# Mutating a nanobody against CutA

The target is the divalent-cation tolerance protein CutA: MKYIYVYVTVLSNKDAESITEHILKGRIAACVNCFPVKSTYLWKGKIEKANEYVLLIKTIEQLFPQLERKIKKMHPYKIPCITKINVKPNDEYATWILKEIGSS

The starting nanobody, numbered sequentially along its chain: QVQLVESGGGLVQAGGSLRLSCAASGIIISGNTMAWYRQDPGKQRALVARIFIEGFALYDDSVKGRFTISRDNAKNTVHLQMNSLKPEDTAVYYCNAISDFTTDEYWGQGTQVTVSS

Predicted structure:
């Protein structure tokens, strides 16, 4: 089983909470960490800053297509950041992730 | 009103096969994550198989290679093909749906599967 974390940035806490609830209730992720972030980025040749939230979503690789589609539908940005990170959790944690998604 | 109605359960000898069906009304199964759960007397319901909207399926280790979950979108029906049945597969089997849009969860009333040795 290949495990992934998915990194998503959103502008508001309301969007962060809504996305988190839907993906957990939908069983397409086991856990979401949410934390504030100060973003600095290039936009039209200038350095811009924003206060955003990061969702670090813990799931399996096979669910990335469904997860990405659902986040794109719910996300206010036309081009949201949705990044898959391949991970190797400790065995007990990996087992827990798979169990919560729907394999015991 | 959403309804999930299971059928295809019954009594079968060990080594035999059964095909469970879950007919859905009030929802469209292509917009739902669908699953089969089982319940042994005095125990909590346990996942047997789940099929996600994109078509990926997960199975409990005890049934992997013997059971297959599938969709028939035209008939709005989900199936569980149960092959090489064992006495320990005896349980009540429930159909489950989780809506992709609302995340509402629905359950059927169950169908009994009994596998004799």
């Amino acid at each position: 089983m290949k495990y992934i974390y998915v990194y998503v940035t959103v502008l508001s806490n309301k969007d962060a909470e809504s996305i988190t609830e839907h993906i957990l209730k939908g069983r397409i992720a086991a856990c979401v960490n949410c934390f504030p972030v100060k973003s600095t980025y290039l936009w039209k040749g200038k350095i811009e800053k924003a206060n955003e939230y990061v969702l670090l979503i813990k799931t399996i690789e096979q669910l990335f297509p469904q997860l990405e589609r659902k986040i794109k539908k719910m996300h206010p940005y036309k081009i949201p950041c949705i990044t898959k990170i391949n991970v190797k959790p400790n065995d007990e944690y990996a087992t827990w992730i798979l169990k919560e998604i729907g394999s015991s | 009103q959403v309804q999930l109605v299971e059928s295809g359960g019954g009594l079968v000898q060990a080594g035999g096969s059964l095909r469970l069906s879950c007919a859905a009304s009030g929802i469209i199964i292509s917009g739902n994550t669908m699953a089969w759960y089982r319940q042994d007397p005095g125990k909590q319901r346990a996942l047997v198989a789940r099929i996600f909207i994109e078509g990926f399926a997960l199975y409990d280790d005890s049934v992997k290679g013997r059971f297959t979950i599938s969709r028939d979108n035209a008939k709005n029906t989900v199936h569980l093909q149960m092959n090489s049945l064992k006495p320990e597969d005896t349980a009540v089997y429930y159909c489950n749906a989780i809506s992709d849009f609302t995340t509402d969860e629905y359950w059927g009333q169950g169908t009994q599967v009994t596998v004799s040795s």

All structures and binding outcomes here are computer predictions, not measurements.

## Step 1

Q: The binder's Arg50, in CDR2, lies against CutA's like-charged Arg27 and hydrogen-bonds to the target's Ile101 backbone. Ile98, in CDR3, only grazes the target. Hypothetically, would R50L with I98W make binding worse or better?

A: Far worse, by prediction, and no reliable pose emerges. Leucine removes the charge repulsion but cannot make the hydrogen bond, and tryptophan may be too bulky. The starting design remains the baseline.

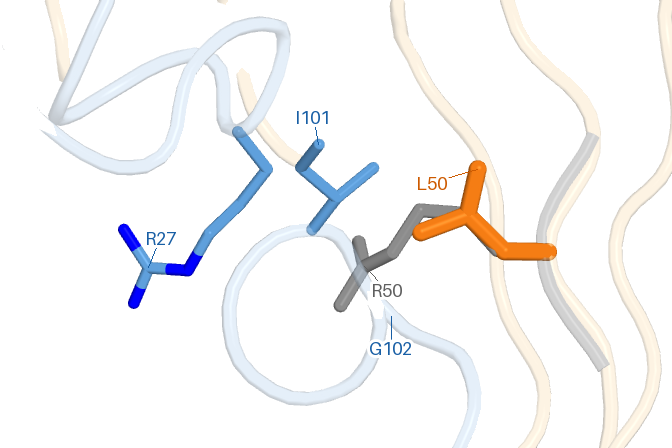
R50L overlaid on the earlier pose near Arg27 and Ile101, with the old side chain gray, the new orange and target residues blue. Here and below, any dashes link polar atoms that lie close in one sampled model; the text goes by what most predictions agree on, which may be fewer bonds.

## Step 2

Q: In CDR2, Ile53 skims CutA's Gln66 and Arg69, while Glu54 contacts Gln66 and salt-bridges to Arg69. Is predicted binding better after I53L and E54Y, or not?

A: Better, yes. Leu53 rests against Gln66 and hydrogen-bonds to it through its own backbone. Tyr54 covers the target's Pro65 and Gln66 and hydrogen-bonds to Arg69. Closer fit against this helix seems to outweigh losing salt bridges, including binder Asp100's to Lys70. Both mutations enter the baseline.

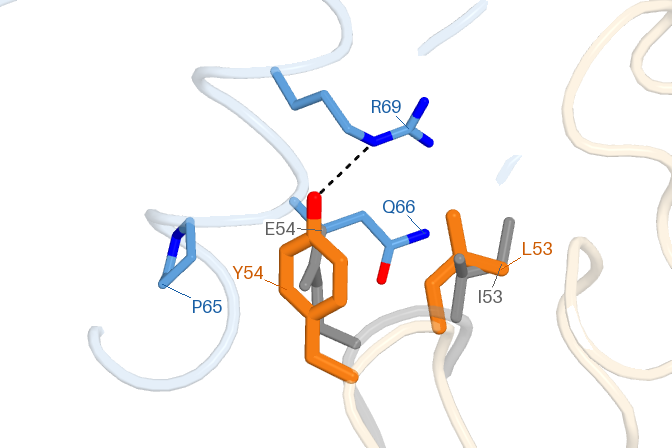
E54Y and I53L beside CutA's Pro65, Gln66 and Arg69.

## Step 3

Q: The binder's Arg50 bonds to CutA's Ile101 backbone, and Leu53 holds Gln66. Any predicted binding penalty from R50M with L53Y?

A: Yes, a large one, with no dependable placement. Methionine offers length without arginine's hydrogen-bond donors, and tyrosine could crowd the helix. Neither is kept.

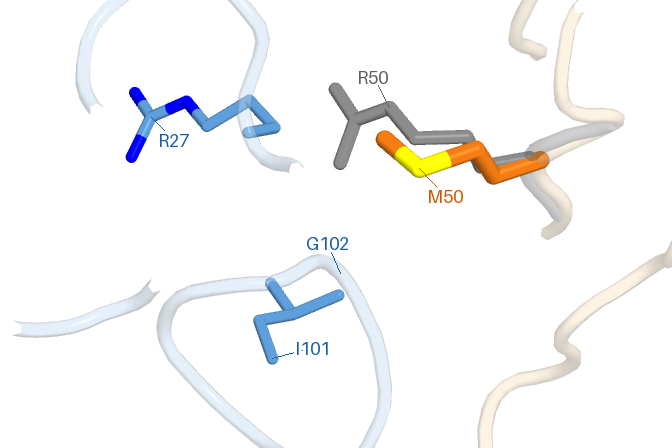
R50M overlaid on the earlier pose near CutA's Arg27 and Ile101.

## Step 4

Q: Phe52, in CDR2, nestles among CutA's Ile28, Leu63 and Ile101. Thr103, in CDR3, meets the target's His22 and Lys25. Would the F52W, T103V variant be expected to bind less well than the baseline?

A: No, it is predicted to bind better. Trp52 contacts Leu63, Gln66 and Ile101 and hydrogen-bonds to the Arg27 backbone, while Val103 keeps threonine's partners. Tryptophan plausibly suits a greasy patch with a polar rim, though the gain belongs to the pair. Both are carried forward.

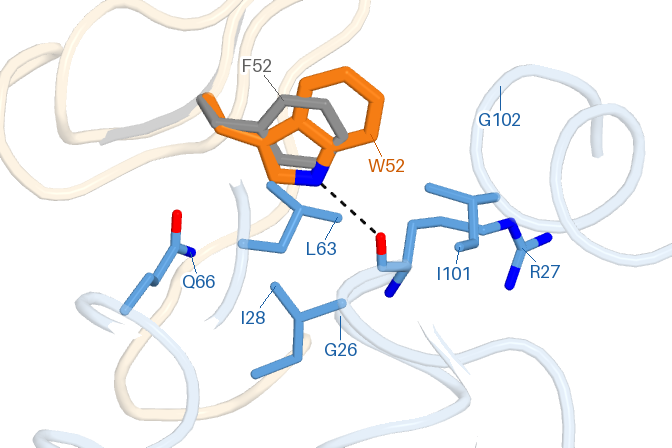
F52W amid CutA's Arg27, Ile28, Leu63, Gln66 and Ile101.

## Step 5

Q: Leu53 holds CutA's Gln66, and CDR3's Asp100 hydrogen-bonds to Gln66 and Lys70. L53I plus D100Y: good idea or bad for predicted binding?

A: Bad; modelled binding drops, so the baseline stays. Ile53 keeps the same contacts, and Tyr100 lies along Arg69 and Lys70 with new bonds to the target's backbone. The contacts don't explain the loss, though removing an acid beside two basic residues may contribute.

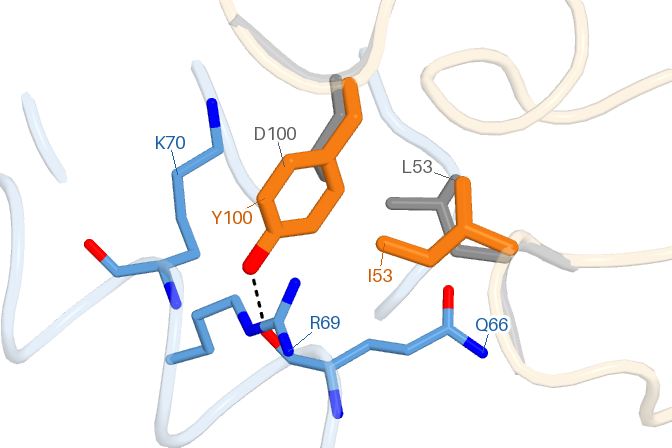
D100Y and L53I by CutA's Gln66, Arg69 and Lys70.

## Step 6

Q: Leu58, in CDR2, touches CutA's Leu98, and Asp100 bonds to Gln66 and Lys70. Would L58R with D100E make computed binding worse or better?

A: Worse, and both are discarded. Glu100 salt-bridges to the target's Arg69 and Lys73 but lets go of Gln66, and Arg58 still reaches Leu98. Placing a charge against that leucine may cost more than the bridges return.

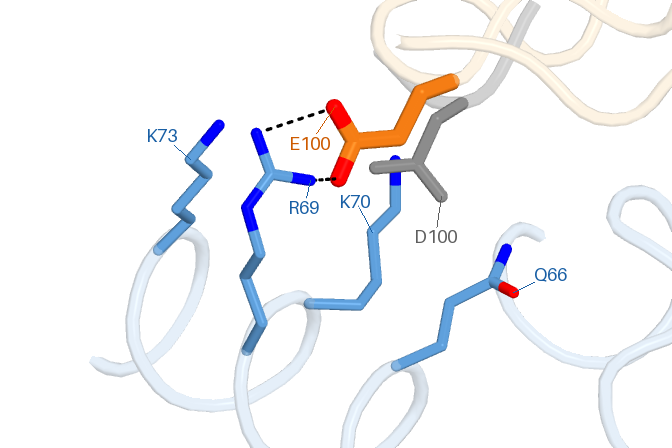
D100E with CutA's Gln66, Arg69, Lys70 and Lys73.

## Step 7

Q: Three CDR2 rings face CutA: Trp52 at Leu63 and Ile101, Tyr54 at Pro65 and Gln66, and Phe56 at Ile60, Gln62 and Leu63. Is predicted binding better after W52I, Y54V and F56L?

A: No, it's far worse, and the model finds no convincing pose. The smaller side chains stay hydrophobic but probably cover too little surface. The rings remain.

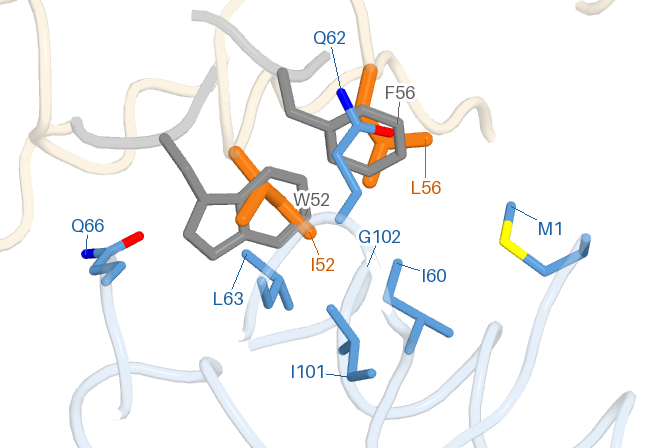
W52I and F56L near CutA's Ile60, Gln62, Leu63 and Ile101.

## Step 8

Q: Phe56 spans CutA's Ile60, Gln62 and Leu63, and Leu58 meets Leu98. Any modelled penalty from F56V with L58A?

A: Yes, a penalty. Val56 falls short of Ile60, Ala58 loses Leu98, and CDR3 gives up hydrogen bonds to Gln66 and Lys70. Shrinking both likely leaves hydrophobic surface uncovered. The baseline holds.

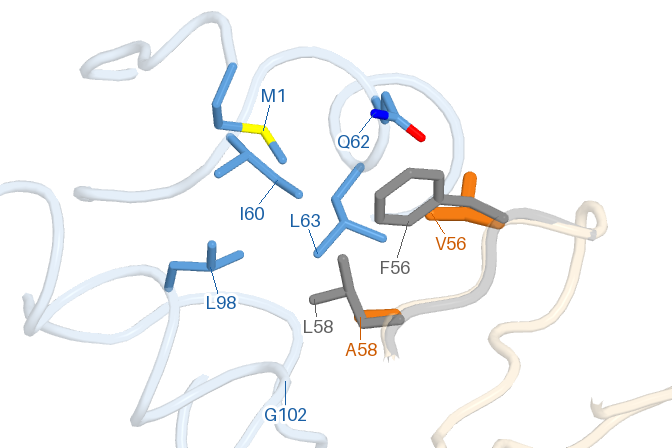
F56V and L58A near CutA's Ile60, Gln62, Leu63 and Leu98.

## Step 9

Q: Trp52 sits against CutA's Leu63 and Ile101, Tyr54 bonds to Arg69, and Val103 touches His22 and Lys25. Would a W52R, Y54F, V103G variant be expected to bind less well?

A: Yes, much less well by prediction, with its position left uncertain. Arginine brings charge to a greasy patch, phenylalanine lacks the hydroxyl, and glycine has no side chain. Any could contribute, and none is kept.

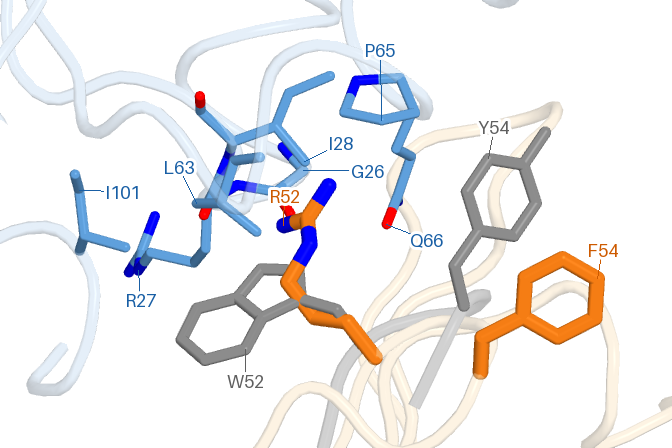
W52R and Y54F overlaid on the earlier pose near CutA's Leu63, Pro65, Gln66 and Ile101.

## Step 10

Q: Tyr54 covers CutA's Pro65 and Gln66, while CDR3's Thr102 just brushes His22. Y54D plus T102L: good or bad for predicted binding?

A: Bad; it falls sharply, and both are dropped. Asp54 hardly reaches the helix, Leu102 gains nothing, and three hydrogen bonds to Gln66 and Lys70 vanish elsewhere. Aspartate is probably too short to do what tyrosine, or the original glutamate, does.

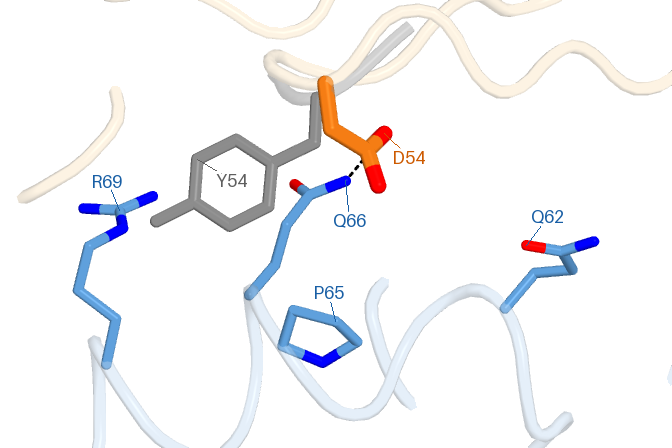
Y54D near CutA's Gln62, Pro65, Gln66 and Arg69.

## Step 11

Q: The binder's Ile28 and Ile29, in CDR1, make no lasting target contact. Phe101, in CDR3, forms backbone hydrogen bonds with CutA's His22 and Lys70. Would I28S, I29V and F101K make predicted binding worse or better?

A: Better. Ser28 and Val29 stay clear of the target, Lys101 makes only glancing contact, and binder Ile98 settles against CutA's Gly26 and Arg27. With other contacts lost, the gain has no clear explanation; the loops may shift. All three join the baseline.

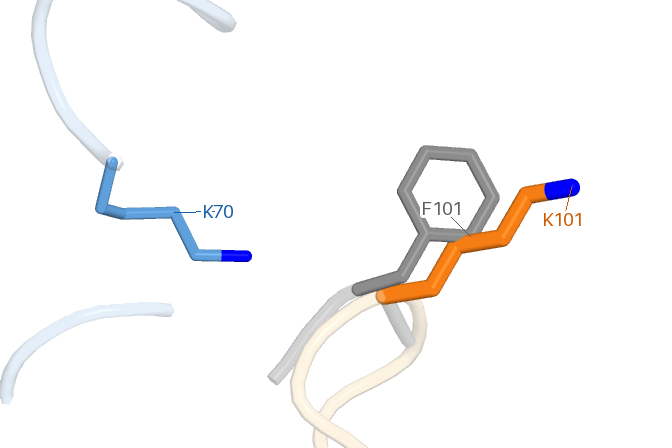
F101K beside CutA's Lys70.

## Step 12

Q: Phe56 rests against CutA's Ile60 and Gln62, and Lys101 skims His22 and Lys70. Is computed binding better after F56K and K101W, or not?

A: Not; it's far worse, without a trustworthy pose. A charged lysine likely suits Ile60 poorly, though the tryptophan may also interfere. The baseline stands.

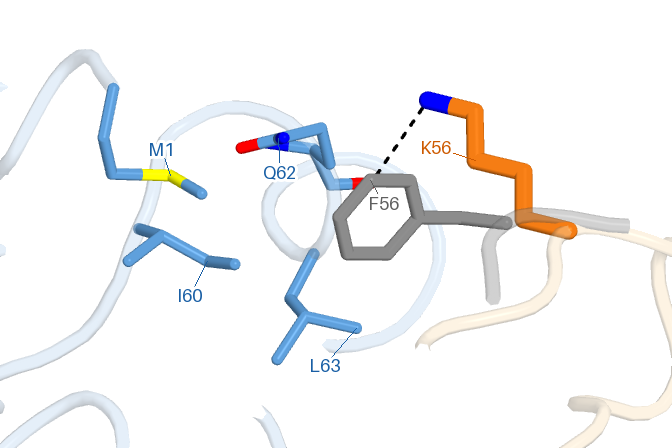
F56K near CutA's Ile60, Gln62 and Leu63.

## Step 13

Q: Trp52 hydrogen-bonds to CutA's Arg27 backbone, and Leu53's backbone bonds to Gln66. Any predicted penalty from the reversions W52F and L53I?

A: Yes, so neither is adopted. Phe52 still fits among the target's Ile28, Leu63 and Ile101, and Ile53 still touches Gln66. Both hydrogen bonds disappear, however, which is the likely cost.

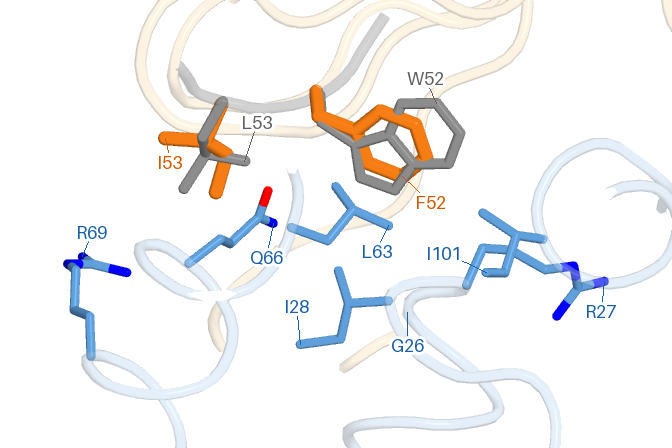
W52F and L53I among CutA's Arg27, Ile28, Leu63, Gln66 and Ile101.

## Step 14

Q: Trp52 lies against CutA's Leu63, Gln66 and Ile101, and Leu58 now touches Ser103 in the target's tail. Would the W52D, L58Y variant bind less well in the model?

A: Yes, far less well, and it cannot be placed reliably. A small acid is presumably a poor substitute for a large ring on this hydrophobic patch. Tyrosine's share is unknown, and both are set aside.

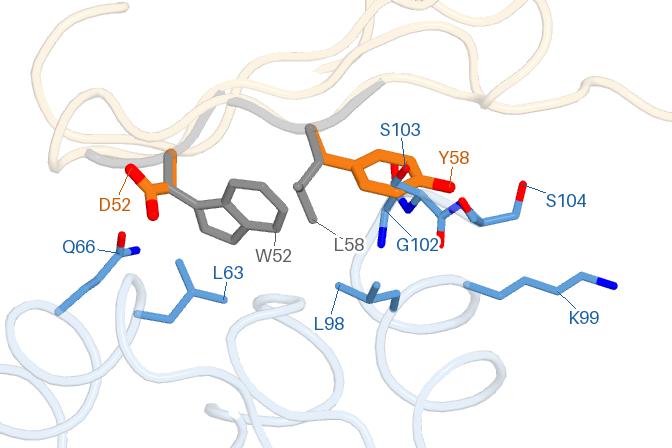
W52D and L58Y overlaid on the earlier pose near CutA's Leu63, Gln66, Leu98 and Ser103.

## Step 15

Q: Arg50 contacts CutA's Arg27 and bonds to the Ile101 backbone, while Tyr54 covers Pro65 and Gln66. R50F plus Y54F: good idea or bad for predicted binding?

A: Bad; it drops steeply, leaving the baseline in place. Phe54 keeps tyrosine's contacts, but Phe50 scarcely meets the target. That points to arginine's reach and hydrogen bond, in line with steps 1 and 3.

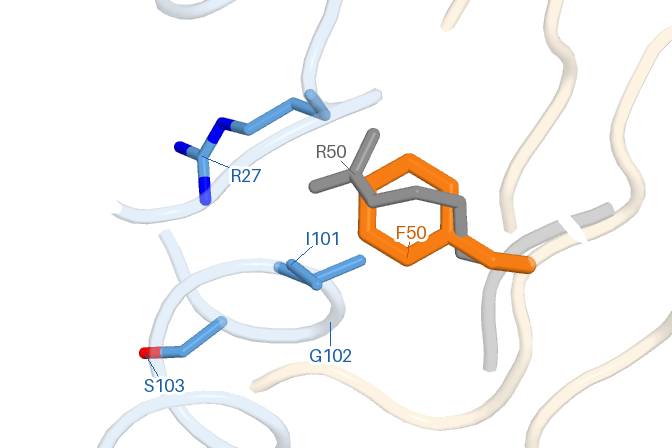
R50F near CutA's Arg27, Ile101 and Gly102.

## Step 16

Q: Thr33, in CDR1, lightly touches CutA's Gly26 and Gln66, and Leu53's backbone bonds to Gln66. Would T33V with L53P make modelled binding worse or better?

A: Far worse, and neither is retained. Val33 remains peripheral, while Pro53 touches Gln66 without the hydrogen bond. Proline has no backbone NH to donate and may also distort the loop.

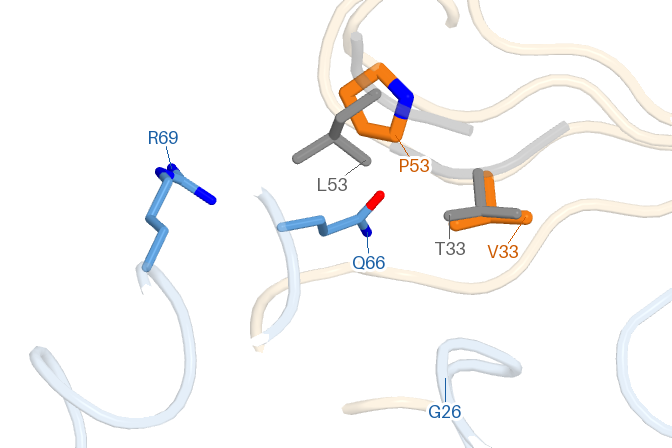
L53P and T33V near CutA's Gly26, Gln66 and Arg69.

## Step 17

Q: Phe56 contacts CutA's Ile60 and Gln62, and binder Ile98 leans on Gly26 and Arg27. Is predicted binding better after F56N and I98N?

A: No, it's much worse, with no settled pose. Small, polar asparagines probably cannot replace these nonpolar contacts. The baseline is unchanged.

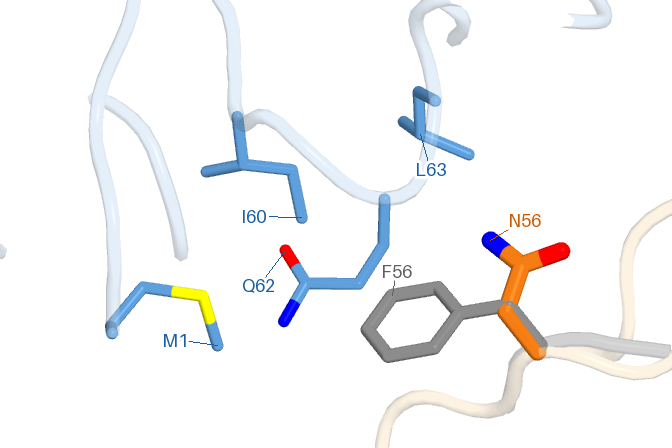
F56N overlaid on the earlier pose near CutA's Ile60, Gln62 and Leu63.

## Step 18

Q: Phe56 reaches CutA's Ile60 and Gln62, and Leu58 touches Ser103. Any computed penalty from F56I with L58I?

A: Yes, a penalty, so both are rejected. Ile58 gains the target's Leu98 and Ile101, but Ile56 trades Ile60 for Leu63. As with valine in step 8, a branched side chain seems to lack the ring's reach.

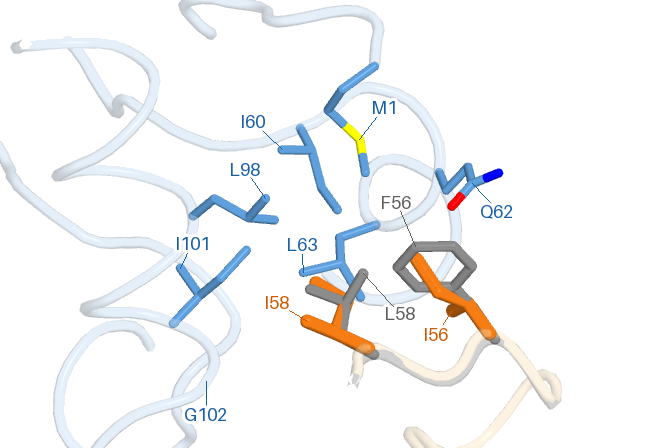
L58I and F56I near CutA's Ile60, Gln62, Leu63, Leu98 and Ile101.

## What CutA wants from a binder

The best design comes from step 11. It carries I28S, I29V, F52W, I53L, E54Y, F101K and T103V, and is predicted to bind far better than the start.

Its sequence: QVQLVESGGGLVQAGGSLRLSCAASGISVSGNTMAWYRQDPGKQRALVARIWLYGFALYDDSVKGRFTISRDNAKNTVHLQMNSLKPEDTAVYYCNAISDKTVDEYWGQGTQVTVSS

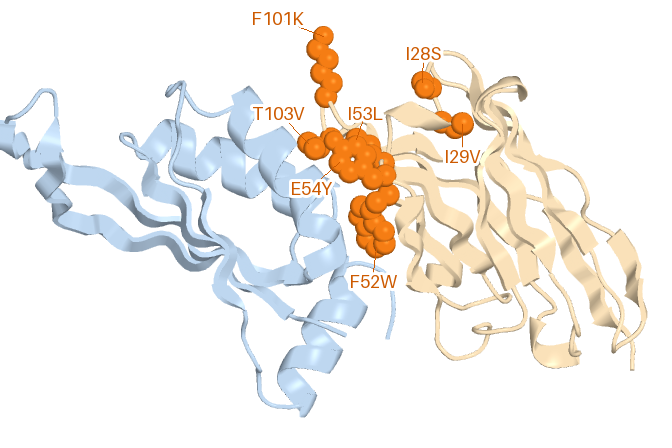
The final complex, with CutA pale blue, the binder pale orange and side chains that differ from the start as orange spheres.

Mutations always come in groups here, so preferences at single positions are inferences. CDR2 carries most of the interface. The predictions favor Arg50 for its bond to CutA's Ile101 backbone, despite the nearby Arg27. They favor rings at binder positions 52, 54 and 56: tryptophan against Leu63 and Ile101 with a bond to Arg27's backbone, tyrosine over Pro65 and Gln66, and phenylalanine reaching Ile60. Leu53 adds a backbone bond to Gln66, and Leu58 meets the target's tail.

In CDR3, the favored design has nonpolar Ile98 against CutA's Gly26 and Arg27, acidic Asp100 paired with Arg69 and Lys70, and Val103 against His22 and Lys25.

The predictions argue against hydrophobic replacements for Arg50, proline at 53, aspartate at 54, and smaller or charged residues at 52 and 56. Extra salt bridges alone are no assurance of better predicted binding.